An arginine projecting from a helix sat at the heart of this site, with aromatic rings and an aspartate from an antibody Fv gathered around it. The target was a lipoate–protein ligase from the TACK group of archaea. All structures and binding effects described here were predicted, and none was measured.

Target: MGRCLIRREKEVDVIVEVDSGVIKRVLIGGDFFAFPEGRIDELQFRLIGAHVEEVRRIAESVLRNCEIVGVEKSDIIEALEKASSDN

Starting Fv: VH: QVQLVQSGSELKKPGASVRISCKASGYSFTYDVINWVRQAPGQGLEWMGWIKVGTGKPTYAQAFTGRFVFSLDTSVNTAYLQINSLEAGDTAVYYCARSSVFDPYSFFYWGQGTLVTVSS VL: QSALTQPPSASGSPGQSVTISCTGTSSDIGGSDYVSWYQQHPGSAPKLIIYEVDLLDSGVPDRFSGSKSGNTASLTVSGLQAEDEADYYCSSYAGSDTLVFGGGTKLTVL

Co-folded model of the target and the binder:
Amino acid sequence: MGRCLIRREKEVDVIVEVDSGVIKRVLIGGDFFAFPEGRIDELQFRLIGAHVEEVRRIAESVLRNCEIVGVEKSDIIEALEKASSDN
Amino acid sequence: QVQLVQSGSELKKPGASVRISCKASGYSFTYDVINWVRQAPGQGLEWMGWIKVGTGKPTYAQAFTGRFVFSLDTSVNTAYLQINSLEAGDTAVYYCARSSVFDPYSFFYWGQGTLVTVSS
Amino acid sequence: QSALTQPPSASGSPGQSVTISCTGTSSDIGGSDYVSWYQQHPGSAPKLIIYEVDLLDSGVPDRFSGSKSGNTASLTVSGLQAEDEADYYCSSYAGSDTLVFGGGTKLTVL
């Protein structure tokens, strides 16, 4: 049975479902835009099946050449880390 | 936590075969890539190739096409390196290292290494 | 096939900065941003410190930094400490689903 963690940071809304340290589902949203189109979708895709300890590595890679308007890259990464590690 | 645990050291005679195991702790996923790296005594790191977990497809570096065979048993999250027709020059530490299909060139997790000694 | 070229040794005193170079060609270092750096202490497996040229792996002190210009990647260790004494290897994409390591640099802390 998986553990569902929901966390919101500033204008970032994150839902992460974790089972035995492995991310099973992730939804990233909020009041922001990311360019080029599809980078948030790619991040969500790459996080599924990853171990929670890999969240920052994956996010830093996917978002490094991404322009984000409305929030900072660090807000997204921090929200993902908190949601992934929260009880 | 993610760990790679390799089988113990081996002492072999020339002409024999050896199989080294690399067991992933935690969960292995379709997107894992298992790399094999050789380090002869006092020498640097040498990439031997990889095997993609999702397809079971191995890729060998040019110098390692022949006597070296990569394989998987996904039911126990284990990768294998088999070395056939061992030569004295095969004496080395052999590492497995884990990357992913999204960045197969970055080896975030390493096994502890397996020493293979080939002597008459 | 050629390894990437690294100096065989480098040294510095505690608190100083040291830069280790890794030179290849347009087919490897110059051809992509898939460049990594590994630290290896005696008797231990390598540990990744930098990936994708300049991204620090989790838990790596930010006194380590990476860069690339043309066909040369660089690892800089600032605020040098005794525990930084180790062998350092670069690696790079090398075309056609291949990877190559550099020859290694022994870093001595004096």
């Amino acid at each position: 049975m998986g553990r569902c963690l929901i966390r919101r940071e500033k204008e970032v809304d994150v839902i992460v479902e974790v089972d035995s340290g492995v991310i099973k589902r992730v939804l990233i949203g909020g009041d922001f835009f990311a360019f080029p189109e599809g980078r948030i979708d790619e991040l969500q895709f790459r996080l599924i099946g990853a171990h929670v300890e890999e969240v920052r590595r994956i996010a830093e890679s996917v978002l490094r050449n991404c322009e984000i308007v409305g929030v900072e890259k660090s807000d997204i990464i921090e929200a993902l880390e908190k949601a992934s590690s929260d009880n | 936590q993610v760990q790679l645990v390799q089988s113990g050291s081996e002492l072999k005679k020339p002409g024999a075969s050896v199989r080294i195991s690399c067991k992933a702790s935690g969960y292995s996923f379709t997107y894992d890539v298992i790399n094999w790296v050789r380090q002869a005594p006092g020498q640097g790191l040498e990439w031997m190739g990889w095997i993609k977990v999702g397809t079971g497809k191995p890729t060998y570096a040019q110098a390692f096409t022949g006597r070296f065979v990569f394989s998987l048993d996904t039911s126990v999250n284990t990768a294998y390196l088999q070395i056939n027709s061992l030569e004295a020059g095969d004496t080395a530490v052999y590492y497995c290292a884990r990357s992913s299909v999204f960045d197969p060139y970055s080896f975030f997790y390493w096994g502890q290494g397996t020493l293979v000694t080939v002597s008459s | 096939q050629s390894a990437l070229t690294q100096p065989p040794s480098a040294s510095g005193s505690p608190g100083q900065s040291v830069t280790i170079s890794c030179t290849g060609t347009s087919s490897d270092i110059g051809g992509s941003d898939y460049v990594s750096w590994y630290q290896q202490h005696p008797g231990s497996a390598p540990k990744l410190i930098i990936y994708e040229v300049d991204l620090l792996d989790s838990g790596v002190p930010d006194r380590f930094s990476g860069s690339k210009s043309g066909n040369t990647a660089s690892l800089t260790v600032s605020g040098l400490q005794a525990e930084d004494e180790a062998d350092y290897y670069c690696s790079s994409y090398a075309g056609s689903d291949t990877l190559v390591f550099g020859g290694g640099t022994k870093l001595t802390v004096l």

Numbering runs sequentially along each chain; binder residues carry VH or VL, and unprefixed residues belong to the target. That arginine, R57, lay against VH F108, VH Y109 and VL Y51 and formed a salt bridge with VL D57. Two turns along, R64 paired with VL E52 and VL D54. Elsewhere, VH F102 rested on F45 and R46.

The first step was VL D54W, and with it in place the binder was predicted to hold the target far more loosely. The CDR-L2 aspartate had formed a salt bridge with R64, whereas the variant could not be placed reliably. An indole can stack on an arginine, but here it apparently could not replace the negative charge.

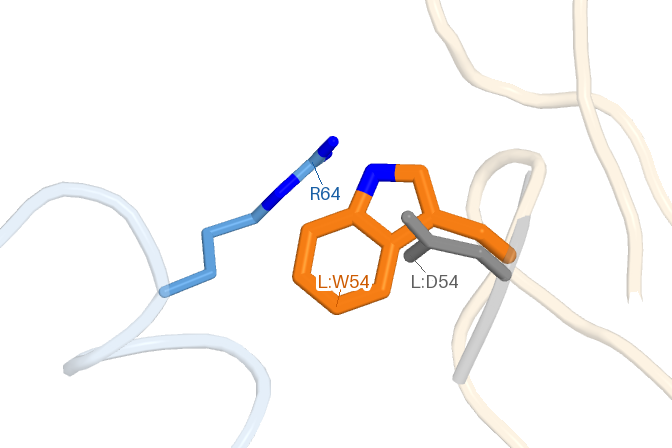
VL D54W is shown with the old side chain in gray, the new one in orange and target R64 in blue. In every panel, a dashed line is a polar contact in that particular model; the text follows the consensus of the predictions, so the two can differ.

Next came VH S100T, VH F102R, VH P104D and VL I29V, a combination predicted to bind more weakly than the incumbent, still the starting design. In CDR-H3, VH R102 hydrogen-bonded to the backbone of F45 and I48 but lost the phenylalanine's packing against R46. VH T100 grazed E54, and the other two made no lasting contact. A cation may have suited the neighborhood of R46 less well than a ring.

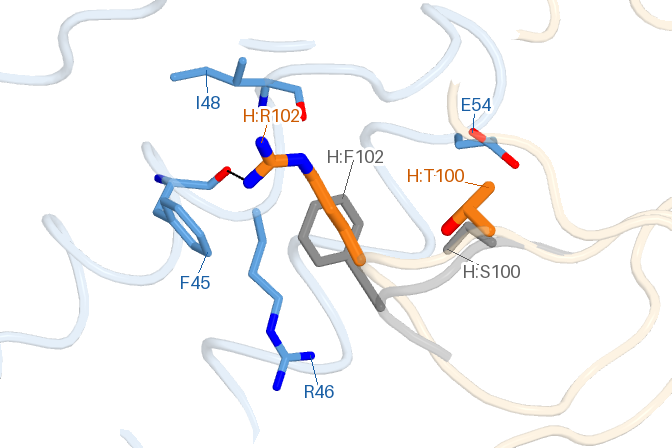
VH F102R and VH S100T are shown near F45, R46, I48 and E54, with the old binder superposed on the new pose.

Through VH Y27T, VH F102M, VH F108Y and VL E52Q, predicted affinity fell sharply. No dependable binding mode emerged. VL E52 had hydrogen-bonded to S61 and paired with R64, so neutralizing it was one plausible cost, though the rings against F45, R46 and R57 changed too.

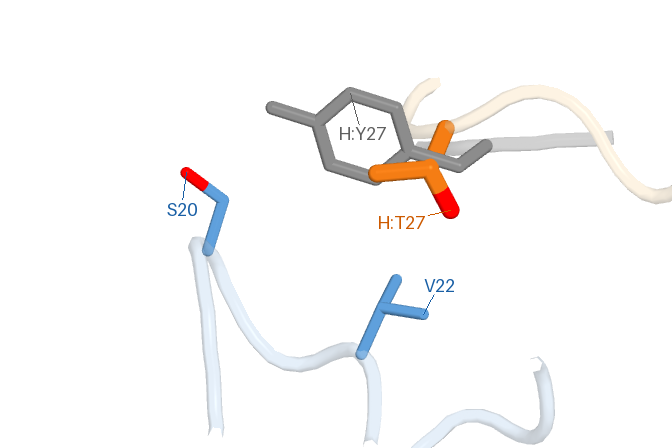
VH Y27T is superposed on the earlier pose, beside S20 and V22.

The modelled affinity conferred by VH S28A, VH S100T and VH F102W exceeded the incumbent's, and all three were carried forward. VH A28 in CDR-H1 now lay against G49 and made a backbone-to-backbone hydrogen bond with it; a glycine, lacking a side chain, allows such close approach. VH W102 kept the contacts with F45 and R46 using a broader ring, while VH T100 made no steady contact. Either the loop contact or the larger ring could have helped.

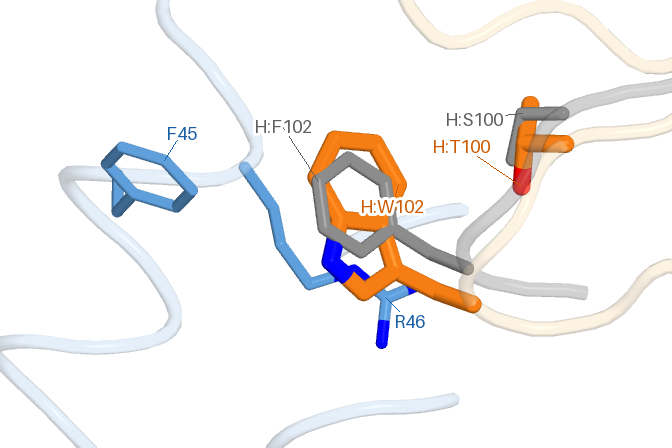
VH F102W and VH S100T are shown with F45 and R46.

Once VH V33Y was introduced, the binder was expected to bind far more loosely. Neither residue at this CDR-H1 position engaged the target, yet VH A28 lost its hold on G49, VH G26 gained a hydrogen bond to H51, and VH W102 reached R57 and I58. The added bulk probably rearranged the neighboring loops.

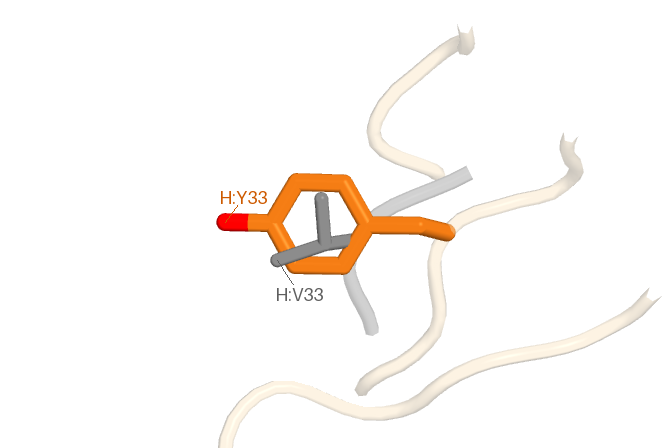
VH V33Y is shown with no target residue near enough to draw.

The following step combined VH R98H, VH W102T, VH Y109D and VL L55D, and computed binding was much weaker than the incumbent's. The original residues had supplied a salt bridge to E54 and packing against F45, R46, R57 and R64. The variant's position was uncertain, but placing aspartates near arginines evidently did not make up for what was removed.

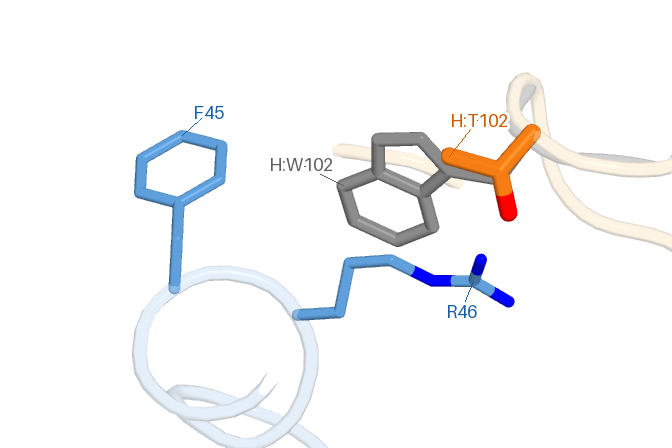
VH W102T is overlaid on the earlier pose, with F45 and R46.

With VH Y109L, VL Y51N and VL S58H, expected affinity dropped steeply. Both tyrosines had packed against R57 and hydrogen-bonded to it, whereas VL S58 only skirted the helix. No convincing complex was obtained, plausibly because leucine and asparagine could not provide the flat surfaces that suit an arginine.

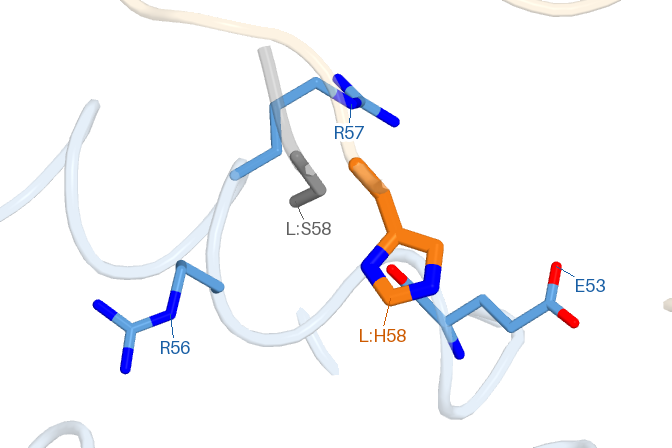
VL S58H is shown with E53, R56 and R57.

The predicted affinity from VH G26A, VH A28Q, VH F108D and VL E52T trailed the incumbent's by a wide margin. These substitutions put a longer side chain beside G49, took a ring from R57 and removed a carboxylate from R64. Without a trustworthy pose the effects could not be separated, although this was another heavy loss involving VL E52.

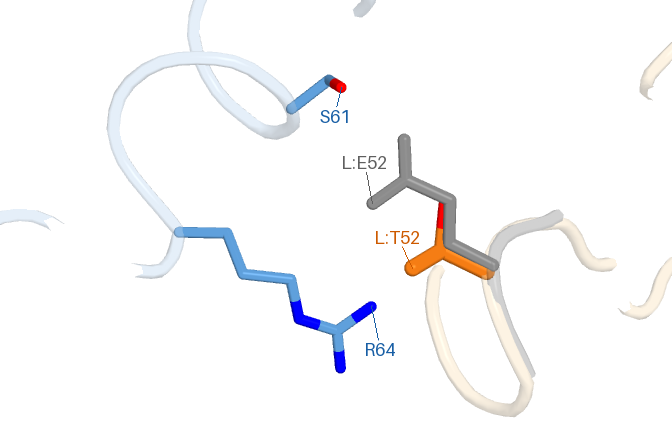
VL E52T is laid onto the earlier pose, beside S61 and R64.

Once VH Y31F, VH D32Y, VH G54D and VH P104L were made, the binder was predicted to bind more tightly, and it became the incumbent. Where the aspartate had made no stable contact, VH Y32 packed against G49 and hydrogen-bonded to the A50 backbone. VH Y109 also settled against E54, and VL E52 against S61. The other three new residues had no steady partner, making the tyrosine the likeliest contributor, though it was never tested alone.

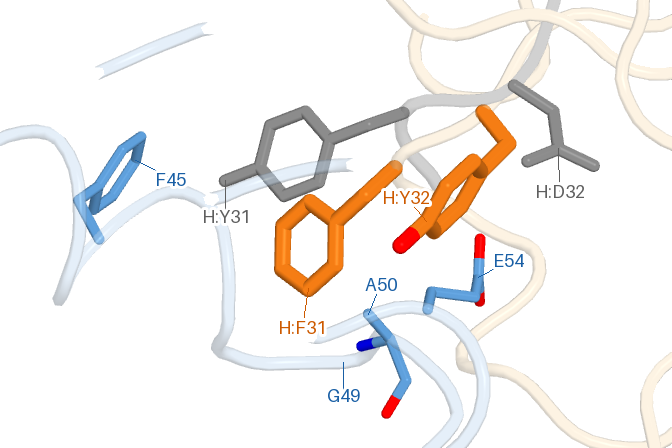
VH D32Y and VH Y31F are shown with F45, G49, A50 and E54.

VH A28S, VH Y105F and VL Y93E were evaluated together. This binder was predicted to bind about as strongly as the incumbent, which was retained. VH S28 kept both the packing and the backbone hydrogen bond at G49, so in this background neither required alanine. The other two positions stayed out of the interface.

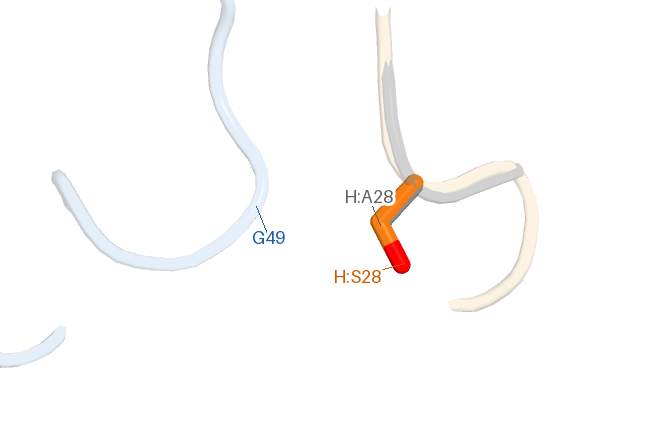
VH A28S is shown beside G49.

The binder was then modified through VH Y32W, VH F108L, VL Y51D and VL D57T, and its computed affinity fell a long way. Three partners of R57 had been replaced at once, along with the tyrosine that reached A50. The new contacts could not be assigned, but stripping rings and a salt bridge from R57 seemed a likely cause.

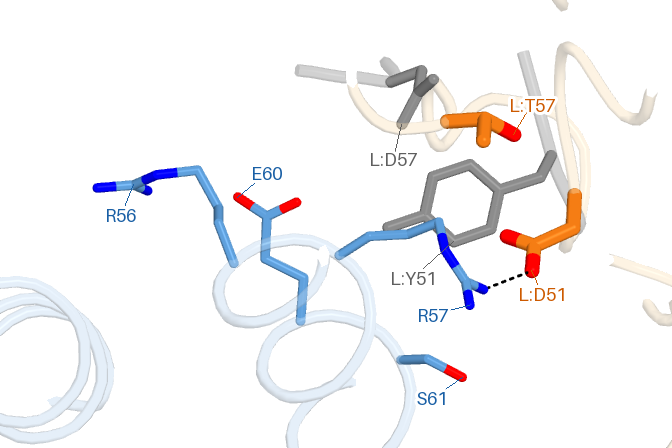
VL Y51D and VL D57T are shown with R56, R57, E60 and S61.

The affinity expected from VL D54P, VL L55W, VL D57P and VL S58P lay far below the incumbent's. This stretch of CDR-L2 had made salt bridges to R64 and R57, with the leucine against R64. The variant found no settled orientation; besides losing both charges, the loop may have been distorted by three prolines.

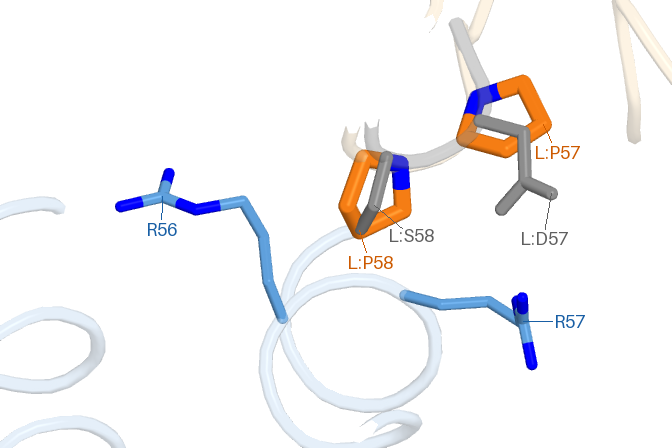
VL S58P and VL D57P are superposed on the earlier pose, near R56 and R57.

With VH G26Y, VH Y27H and VH R98I in place, modelled binding became far looser. The first two positions had only brushed the surface around V22 and H51, while VH R98 had paired with E54 despite lying near the positive R57. The complex was poorly defined, so either the missing salt bridge or crowding at the former glycine might have been responsible.

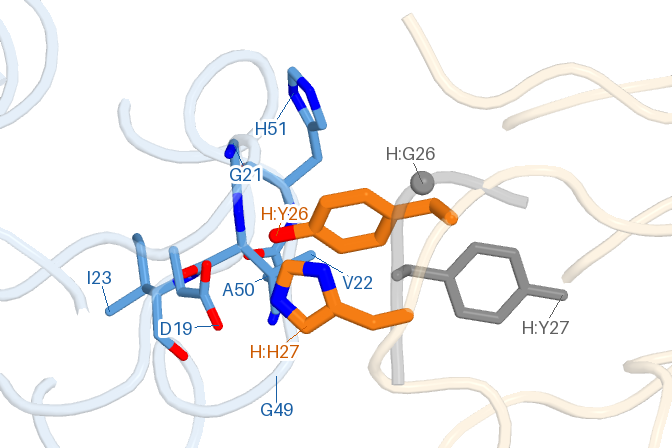
VH G26Y and VH Y27H are overlaid on the earlier pose, near V22, G49, A50 and H51.

Another step brought VH A28G, VH Y32G, VH Y109T and VL Y51R, and predicted binding was much weaker than the incumbent's. No reliable placement resulted. The glycines removed side chains from the G49 contact, and R57 lost both its tyrosines, one to an arginine that could have repelled it.

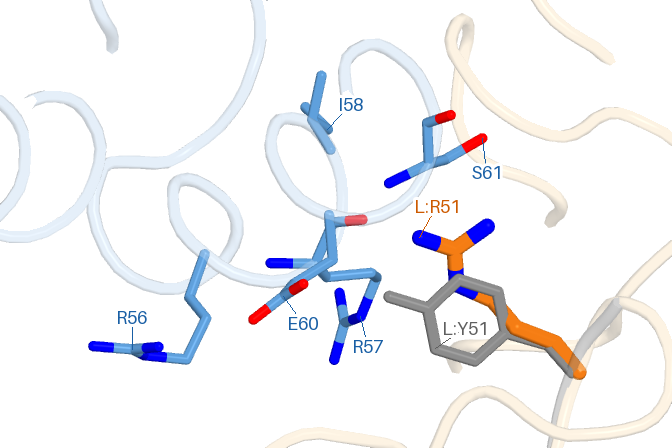
VL Y51R is laid onto the earlier pose, with R56, R57, I58, E60 and S61.

Through VH Y27G, VL D57I and VL S58E, computed affinity declined sharply. VL I57 merely grazed R57 where the aspartate had made a salt bridge, and VL E58 came near the like-charged E81. VH G27 no longer brushed H51 or E54, VH Y32 lost its bond to A50, and VH Y109 lost its packing on R57. Poorer charge matching and a more flexible CDR-H1 may both have contributed.

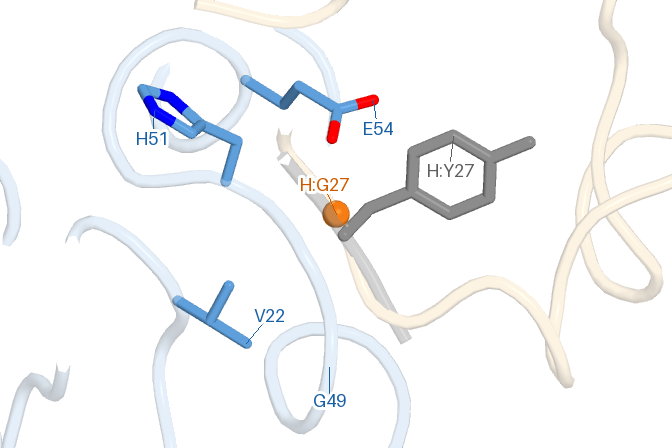
VH Y27G is shown with V22, G49, H51 and E54.

The predicted affinity conferred by VH V101Q exceeded the incumbent's, and the substitution was kept. Neither valine nor glutamine at this CDR-H3 position touched the target consistently, so the contacts did not explain the gain.

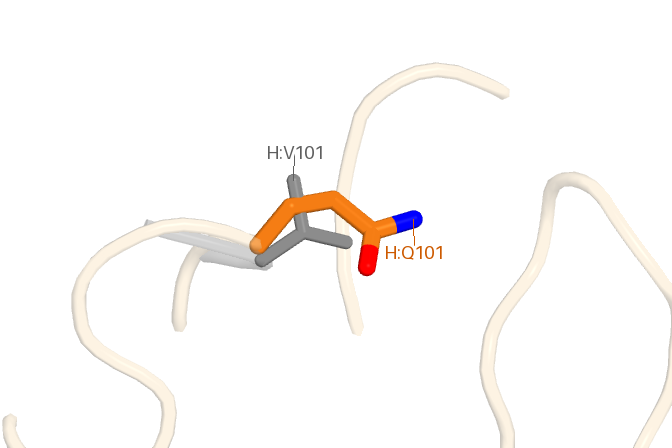
VH V101Q is shown with no target residue within drawing range.

That design was the best overall, with a confidently modelled interface and far stronger predicted binding than the start. It carried VH S28A, VH Y31F, VH D32Y, VH G54D, VH S100T, VH V101Q, VH F102W and VH P104L, leaving VL unchanged.

Final Fv: VH: QVQLVQSGSELKKPGASVRISCKASGYAFTFYVINWVRQAPGQGLEWMGWIKVDTGKPTYAQAFTGRFVFSLDTSVNTAYLQINSLEAGDTAVYYCARSTQWDLYSFFYWGQGTLVTVSS VL: QSALTQPPSASGSPGQSVTISCTGTSSDIGGSDYVSWYQQHPGSAPKLIIYEVDLLDSGVPDRFSGSKSGNTASLTVSGLQAEDEADYYCSSYAGSDTLVFGGGTKLTVL

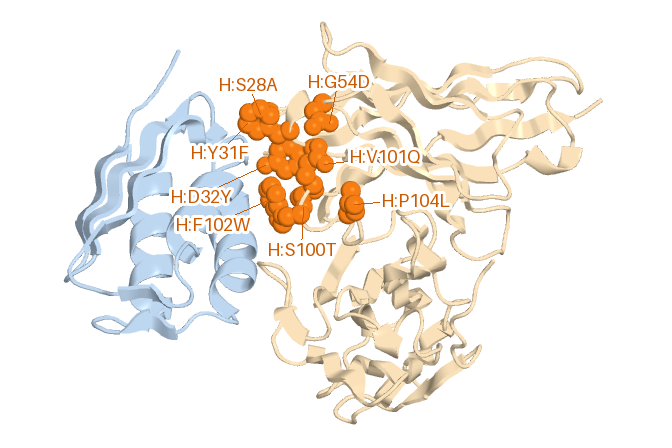
The final complex is shown with the target in pale blue, the binder in pale orange and the substituted side chains as orange spheres.

The predictions favored surrounding R57 with aromatic rings at VH F108, VH Y109 and VL Y51, plus a carboxylate at VL D57. At R64 they favored the acids VL E52 and VL D54 alongside hydrophobic VL L55, and at E54 the positive VH R98. The best designs also put a large aromatic, VH W102, against R46 and fitted CDR-H1 onto the I48–A50 loop, using a small residue at VH 28 and rings at VH 31 and VH 32. Glutamine was preferred over valine at VH 101.

Because most substitutions came in groups, most of these preferences remained inferences; only VL D54W and VH V33Y were shown to lower predicted binding on their own. Taken together, the predictions argued against removing the CDR-L2 acids, trading the rings around R57 for small or charged side chains, and adding bulk at VH 33.